The target is an archaeal transcriptional regulator of the ArsR family: MKVFKCLHQSNIMDMCSVEDTELEVADVEEFLKIFRLLSNPIRLKIALLIKNKERCVCELERALKIDQTLVSHHLRSFKEIDAVNERRAGKWRYYKLKDENLKKVLSII

The starting design is a 78-residue minibinder: SDDEEEIERQIRIFLALFIIFGDRYGPGLAKEFGIERIRRALRKIIRDEGLSPDEASELFAEFFTAILRAYRRRRRNS

Computed backbone of the complex, before any changes:
């Protein structure tokens, strides 16, 4: 409840105090998924690296200087919200962003 | 500090998301509420309350929801 108290104190109240339950739940959920994804600094770096270029796990390991297990863990977060395309070529797996809202966010931060 | 840099990054991400998702509810939502006004308010709240990055992320979720509710109310009444 700190947030509502803070909003009252910041003069944003005429923007915030509404008893309206007709908000678009899906849009709020999508907003939160992308925000939580990018709030981790490693995932933000991954997102920037694969925004416009397909990259394999080994390239991400090298660029981020973290091991493959941690890279794969973070890539799972992208897959869980359907934010990436995954392509297999032999033993290599390649990733590129596909979520357009995510790409737009990365272009203006 | 590292926490301050993290929070500033989170604010930048939030504002970008607010612009992109806000436009679904009407062109100029971000302009109507004032992005810099929102940025200053968020910084003030986080600083005054001493919020950690994890606590700030909960603030952003609640704040976005509250703004959408207020915006829809204004649009319905106009």
């Amino acid at each position: 409840m700190k947030v509502f108290k803070c909003l009252h104190q910041s003069n944003i109240m005429d923007m915030c105090s509404v008893e309206d339950t007709e908000l678009e739940v899906a849009d709020v959920e999508e907003f939160l998924k992308i925000f939580r994804l990018l709030s981790n600094p490693i995932r933000l770096k991954i997102a920037l690296l694969i925004k416009n270029k397909e990259r394999c796990v080994c390239e991400l390991e090298r660029a981020l200087k973290i091991d493959q297990t941690l890279v794969s863990h973070h890539l799972r977060s992208f897959k869980e919200i359907d934010a990436v395309n995954e392509r297999r070529a032999g033993k290599w797996r390649y990733y590129k962003l596909k979520d357009e809202n995510l790409k737009k966010v990365l272009s203006i931060i | 500090s590292d926490d301050e840099e993290e929070i500033e990054r989170q604010i930048r991400i939030f504002l970008a998301l607010f612009i992109i998702f806000g436009d679904r509810y009407g062109p100029g939502l971000a302009k109507e509420f004032g992005i810099e006004r929102i940025r200053r308010a968020l910084r003030k709240i986080i600083r005054d309350e001493g919020l950690s990055p994890d606590e700030a992320s909960e603030l952003f979720a609640e704040f976005f929801t509250a703004i959408l509710r207020a915006y829809r109310r204004r649009r319905r009444n106009s």

The site is a largely helical, hydrophobic surface. The binder's first helix lies against the target's Phe31, Ile34, Phe35, Val105 and Ile108. Its third helix reaches Val28 and Phe31, the loop around Leu23, and the N-terminal helix near Val3. Acidic target residues, including Glu22, Asp27 and Glu30, line the edge.

Every structure here is computed, and every effect on binding is a prediction drawn from those models, not a measurement. Each variant is compared with the parent sequence, meaning the best design up to that point.

If the binder carried R72E, would its predicted binding get stronger? Arg72, on the third helix, forms a salt bridge and a backbone hydrogen bond with the target's Glu22 and leans on Leu23. No, it would weaken instead. The glutamate only grazes the target's Leu23 and Val25, and the binder shifts position. A negative charge probably sits poorly beside this acidic loop.

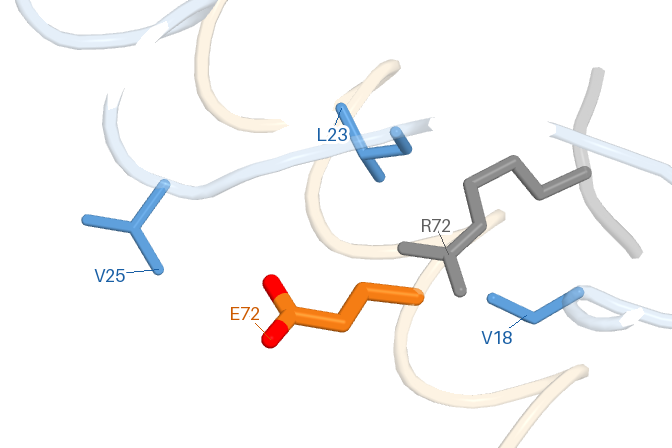
R72E near the target's Val18, Leu23 and Val25, with the old binder laid onto the new pose, the old side chain gray, the new one orange and target residues blue. In every panel, a dashed line is a polar contact in that particular model; the text counts only contacts that most of the models share.

True or false: L17F would boost the binder's predicted affinity. Leu17, on the first helix, nestles among the target's Phe31, Ile34, Phe35 and Val105. False; predicted affinity drops sharply. The variant has no reliable modeled pose, so its contacts can't be read, but a phenyl ring is plausibly too bulky for such an enclosed spot.

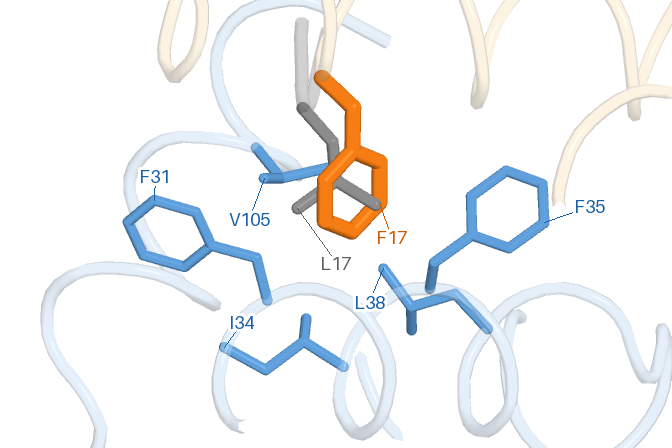
L17F with the target's Phe31, Ile34, Phe35, Leu38 and Val105.

Does L68F damage the modeled interface? Leu68, on the third helix, just brushes the target's Leu23 and Val28. Yes, binding likely suffers. The new ring rests against both of those residues and also Glu24 and Asp27. Broader contact brings no benefit here, perhaps because it puts a greasy ring against carboxylates that prefer water.

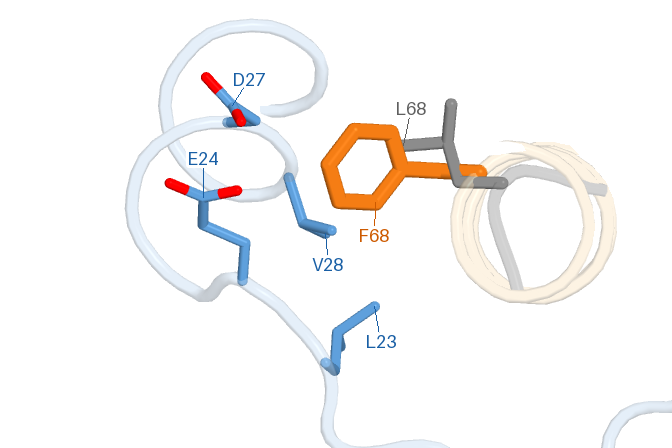
L68F with the target's Leu23, Glu24, Asp27 and Val28.

Any predicted binding penalty from L17A+I20V? Leu17 occupies the hollow by the target's Phe31 and Phe35, while Ile20, a turn along the helix, meets Asn101, Lys104, Val105 and Ile108. None; the model gives a bonus, and this variant becomes the parent sequence. Ala17 keeps the target's Phe31 and Val105, and Val20 keeps all its partners except Ile108. Elsewhere, the binder's Ala16 reaches Ile109, and Arg72 pairs with the target's Asp27 as Arg24 lets go of it. Smaller side chains may let the helix settle more comfortably, though neither mutation can be credited alone.

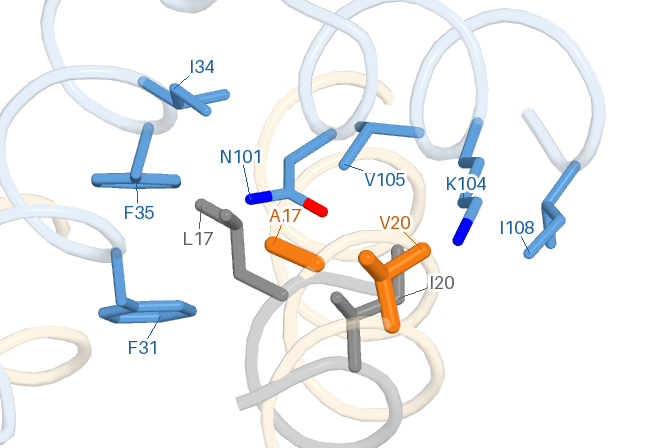
L17A+I20V with the target's Phe31, Ile34, Phe35, Asn101, Lys104, Val105 and Ile108.

Does F64L make the binder bind better in the model? Phe64, on the third helix, sits against the target's Val28 and Phe31. No, it is predicted to bind worse. Leucine touches Phe31 and Leu32 but misses Val28, and the binder's Arg72 loses its salt bridge to Asp27. Leucine is hydrophobic too, so the ring's size and flat shape seem to matter.

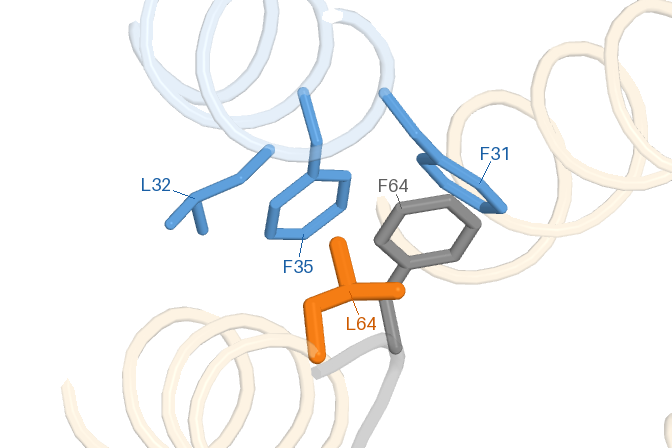
F64L with the target's Phe31, Leu32 and Phe35, the old binder laid onto the new pose.

If the binder carried F64A, swapping the same ring between the target's Val28 and Phe31 for a methyl group, would predicted binding get stronger? No, it would weaken a great deal. Ala64 reaches only Phe31. New polar contacts appear elsewhere, including a salt bridge from the binder's Arg24 to Asp27, but they apparently cannot make up for the hydrophobic space left empty.

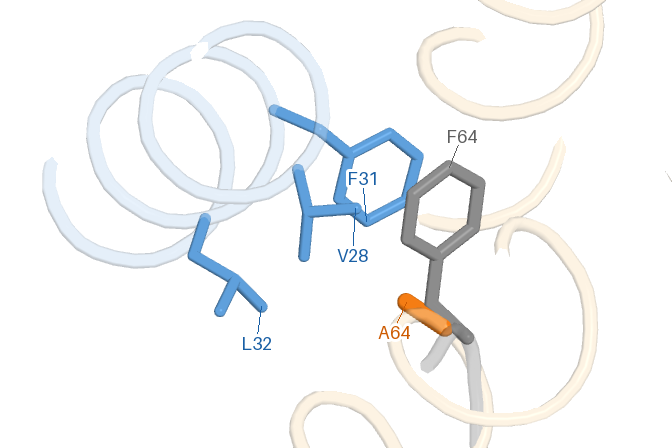
F64A with the target's Val28, Phe31 and Leu32.

True or false: R74K would raise predicted affinity. Arg74, near the end of the third helix, has no lasting contact with the target. False; predicted affinity stays about level, and the parent sequence is kept. Lysine finds no partner either and preserves the charge, so the target probably sees little difference.

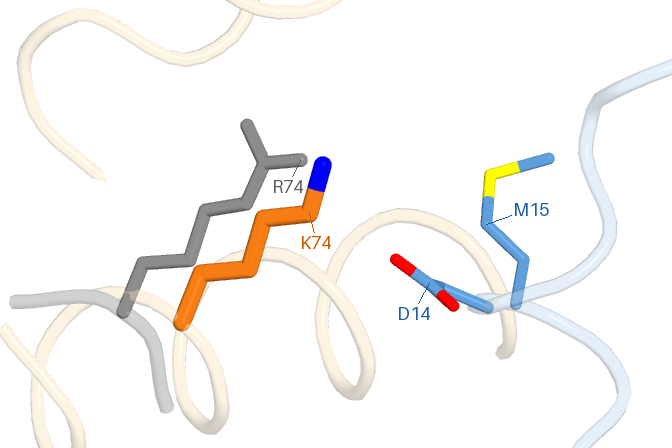
R74K near the target's Asp14 and Met15.

Would I45Y harm the modeled interface? Ile45, on the second helix, touches Leu7 in the target's N-terminal helix. No, binding likely holds, though with no clear gain the mutation is not carried forward. Tyrosine lies against the target's Cys6 and hydrogen bonds to the backbone of Lys2. It seems to trade one modest interaction for another.

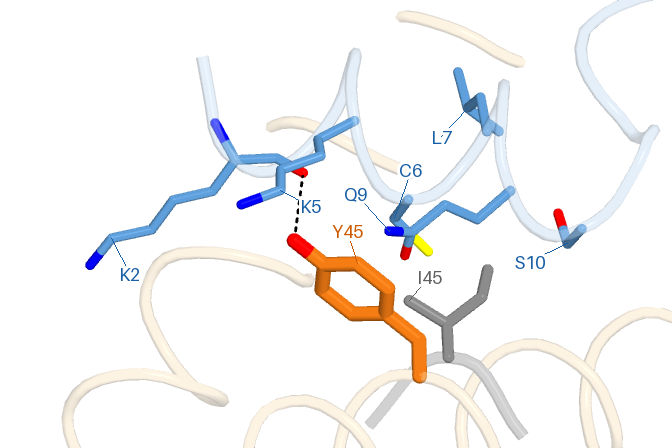
I45Y with the target's Lys2, Lys5, Cys6, Leu7, Gln9 and Ser10.

Is there a predicted binding cost to F14Y? Phe14, on the first helix, meets the target's Phe31 and Phe35 in an aromatic cluster. Yes, a large predicted penalty. Tyrosine touches the same rings, so its own contacts don't explain the drop, although the binder's Arg72 does lose its bridge to Asp27. One possibility is that the added hydroxyl is buried without a hydrogen-bonding partner.

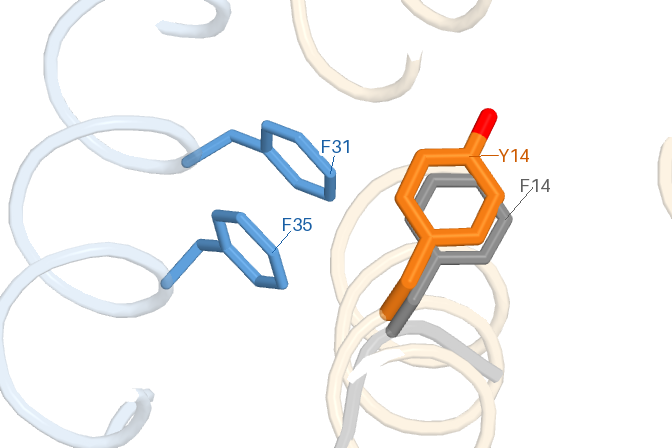
F14Y with the target's Phe31 and Phe35.

Does F14H+R24T improve predicted binding? Phe14 belongs to that aromatic cluster, and Arg24, on the same helix, forms a salt bridge with the target's Glu30 and a hydrogen bond with Asn101. No, the prediction is far worse, and the model cannot place the binder with confidence. A more polar ring at 14 would fit the tyrosine result, but threonine also removes a charge pair, and either change could be responsible.

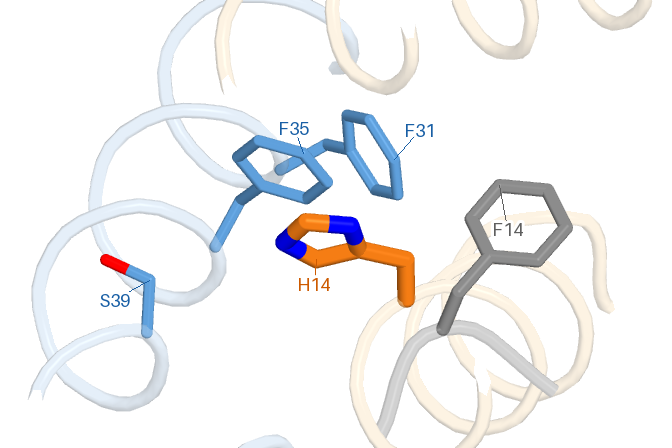
F14H, from F14H+R24T, with the target's Phe31, Phe35 and Ser39.

With S57V, would the binder be expected to hold the target more tightly? Ser57, early in the third helix, makes only glancing contact with the target's Phe35. Yes, predicted binding gets stronger, and this is the new parent sequence. Valine lightly touches Phe35 and Ser39, while the binder's Glu62 gains contact with Val3. Such faint contacts explain little, though a small nonpolar group may suit the edge of Phe35 better than a hydroxyl.

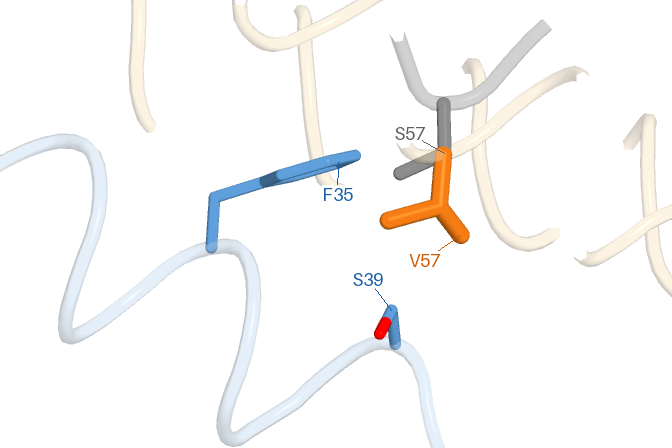
S57V with the target's Phe35 and Ser39.

True or false: R72E would boost predicted affinity in this parent sequence. Arg72 now lies along the target's Leu23 and Asp27, forming a salt bridge with the latter. False; predicted affinity goes down. Glutamate keeps only Leu23, and the binder's Tyr25 loses its grip on Val28 and some of its contacts with Asp27. Whether the partner is Glu22 or Asp27, this acidic edge appears to favor a positive charge at 72.

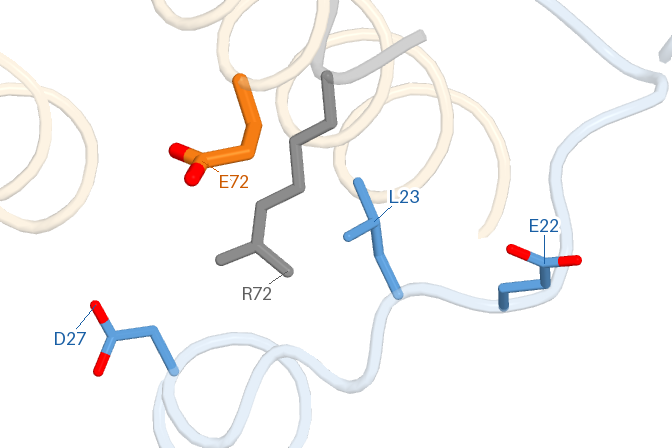
R72E with the target's Glu22, Leu23 and Asp27.

Does D48E+F64A hurt the interface in the model? Asp48, in a binder loop, has no regular partner on the target, while Phe64 still spans Val28 and Phe31. Yes, binding likely suffers. Glu48 stays out of contact, Ala64 retains only Phe31, and the binder's Tyr25 also slips off Val28. The missing ring is the likelier cause, given its earlier behavior.

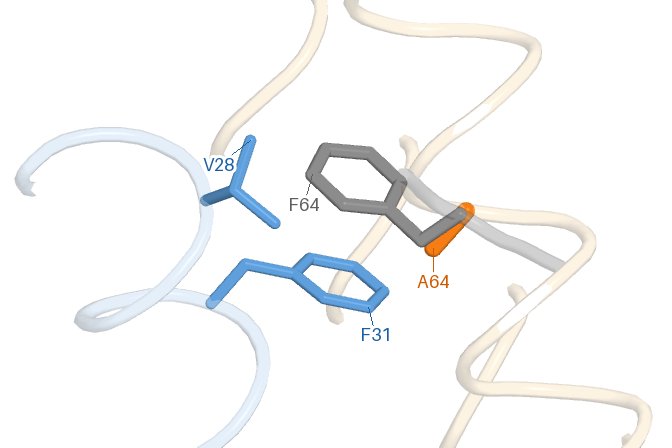
F64A, from D48E+F64A, with the target's Val28 and Phe31.

Any predicted penalty from F64A alone, taking the ring away from the target's Val28 and Phe31 while leaving the binder's Asp48 in place? Yes, the model shows a penalty. Once more, both position 64 and the binder's Tyr25 lose Val28. The alanine is thus enough to weaken the prediction without D48E, and the ring may help hold neighboring contacts in place.

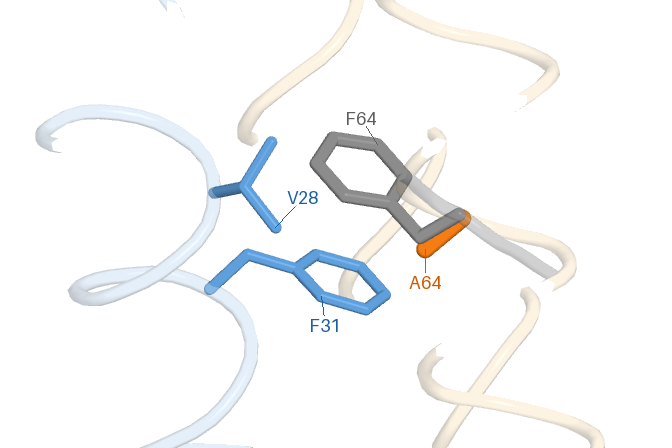
F64A with the target's Val28 and Phe31.

Does R9Q make for better predicted binding? Arg9, early in the first helix, rests against the target's Leu44 without forming a salt bridge. Yes, predicted binding goes up, and the mutation joins the parent sequence. Glutamine keeps Leu44, the binder's Glu6 reaches Pro41, and Arg24 hydrogen bonds to Asn101. A shorter, neutral side chain may preserve the useful contact without bringing an unpaired charge to a nonpolar surface.

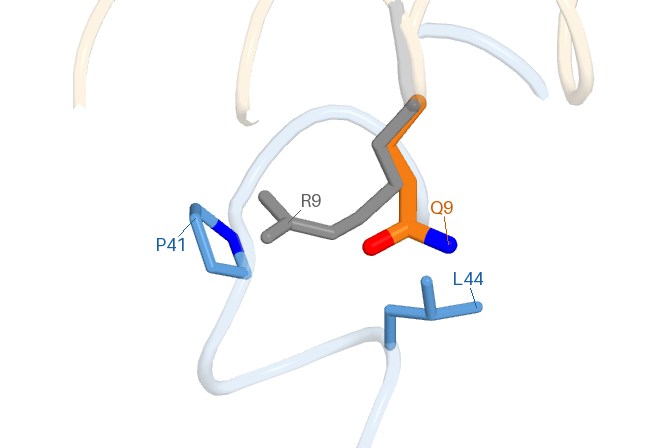
R9Q with the target's Pro41 and Leu44.

If the binder carried Y25Q+F64Q, would modeled binding get stronger? Tyr25, on the first helix, lies against the target's Asp27, Val28 and Phe31, with backbone hydrogen bonds to Asp27 and Phe31. Phe64 shares the Val28 and Phe31 surface. No, it is predicted to weaken severely. Gln25 is left with a hydrogen bond to Asp27, and Gln64 touches only Phe31. Polar amides are probably poor cover for this hydrophobic patch, though the share due to Y25Q is unknown.

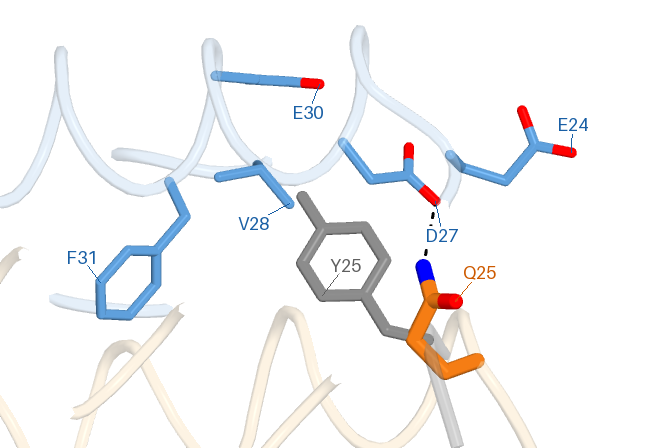
Y25Q, from Y25Q+F64Q, with the target's Glu24, Asp27, Val28, Glu30 and Phe31.

True or false: F18Y+R75K would lift predicted affinity. Phe18, on the first helix, skims the target's Phe31, and Arg75, late in the third helix, makes no consistent contact. True, predicted affinity goes up, and both mutations enter the parent sequence. Tyr18 still only skims Phe31, and Lys75 remains free. Elsewhere, the binder's Phe63 gains Val3 and Arg24 loses its hydrogen bond to Asn101. These contacts don't account for the gain or say which mutation supplies it.

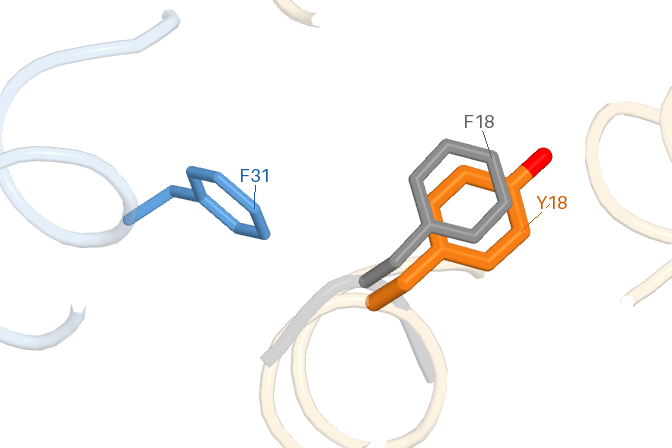
F18Y, from F18Y+R75K, with the target's Phe31.

Would F33Q+F64L damage the modeled interface? Phe33, in a binder loop, makes slight contact with the target's Ile12, and Phe64 covers Val28 and Phe31. Yes, binding likely suffers badly, so the parent sequence stands. Gln33 has no stable contact. Leu64 reaches Val28, Phe31 and Leu32, but the binder shifts and its Tyr25 comes away from Val28 and Phe31. Keeping the same neighbors is apparently no substitute for the ring's shape, although F33Q may contribute to the loss.

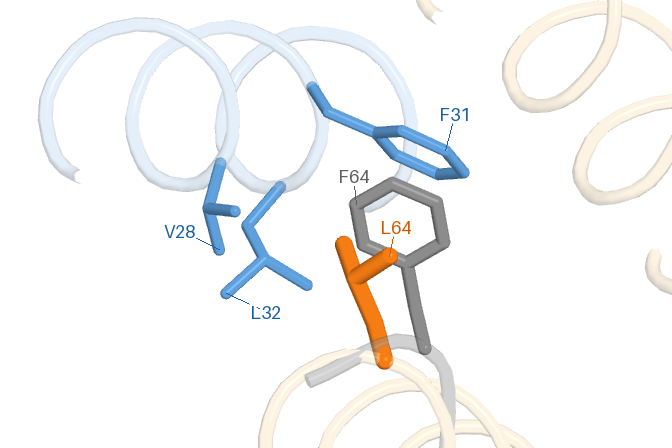
F64L, from F33Q+F64L, with the target's Val28, Phe31 and Leu32.

The best design overall carries R9Q+L17A+F18Y+I20V+S57V+R75K. It is predicted to bind far better than the starting design, with a confidently modeled interface: SDDEEEIEQQIRIFLAAYIVFGDRYGPGLAKEFGIERIRRALRKIIRDEGLSPDEAVELFAEFFTAILRAYRRRKRNS

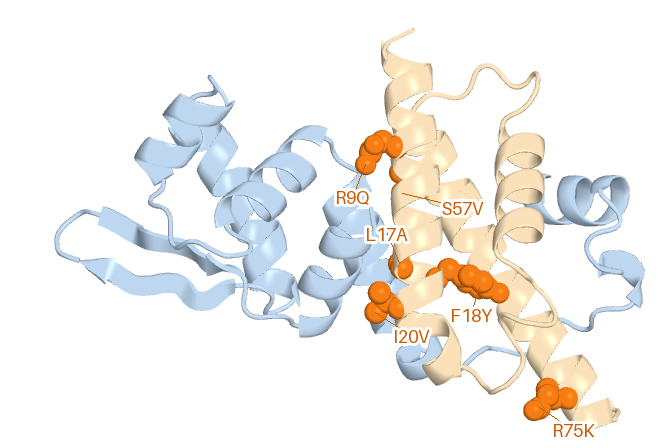
The final complex, with the target pale blue, the binder pale orange and side chains that differ from the start as orange spheres.

So what does this target want? Above all, the predictions favor aromatic cover for its Phe31 and the neighboring Val28, Ile34 and Phe35. The binder's Phe14 and Phe64 have the strongest support, since every variant that replaces either one fares worse. Phe21, Tyr25, Phe60 and Ile13 complete that hydrophobic face in the model, though none is tested alone.

Where the first helix passes the target's Val105, the predictions favor small nonpolar residues, with Ala17 and Val20 working as a pair. They also favor valine at binder position 57 beside Phe35, and neutral glutamine at 9 beside Leu44. Along the acidic edge they favor a positive charge at 72, which pairs with the target's Asp27, while the binder's Arg24 pairs with Glu30.

The changes to avoid, by these predictions, are a bulky ring at binder position 17 or 68, a polar ring at 14, a smaller or polar side chain at 64, and a negative charge at 72. An added contact is not enough to recommend a mutation, because how well the side chain fits its surroundings appears to count for more.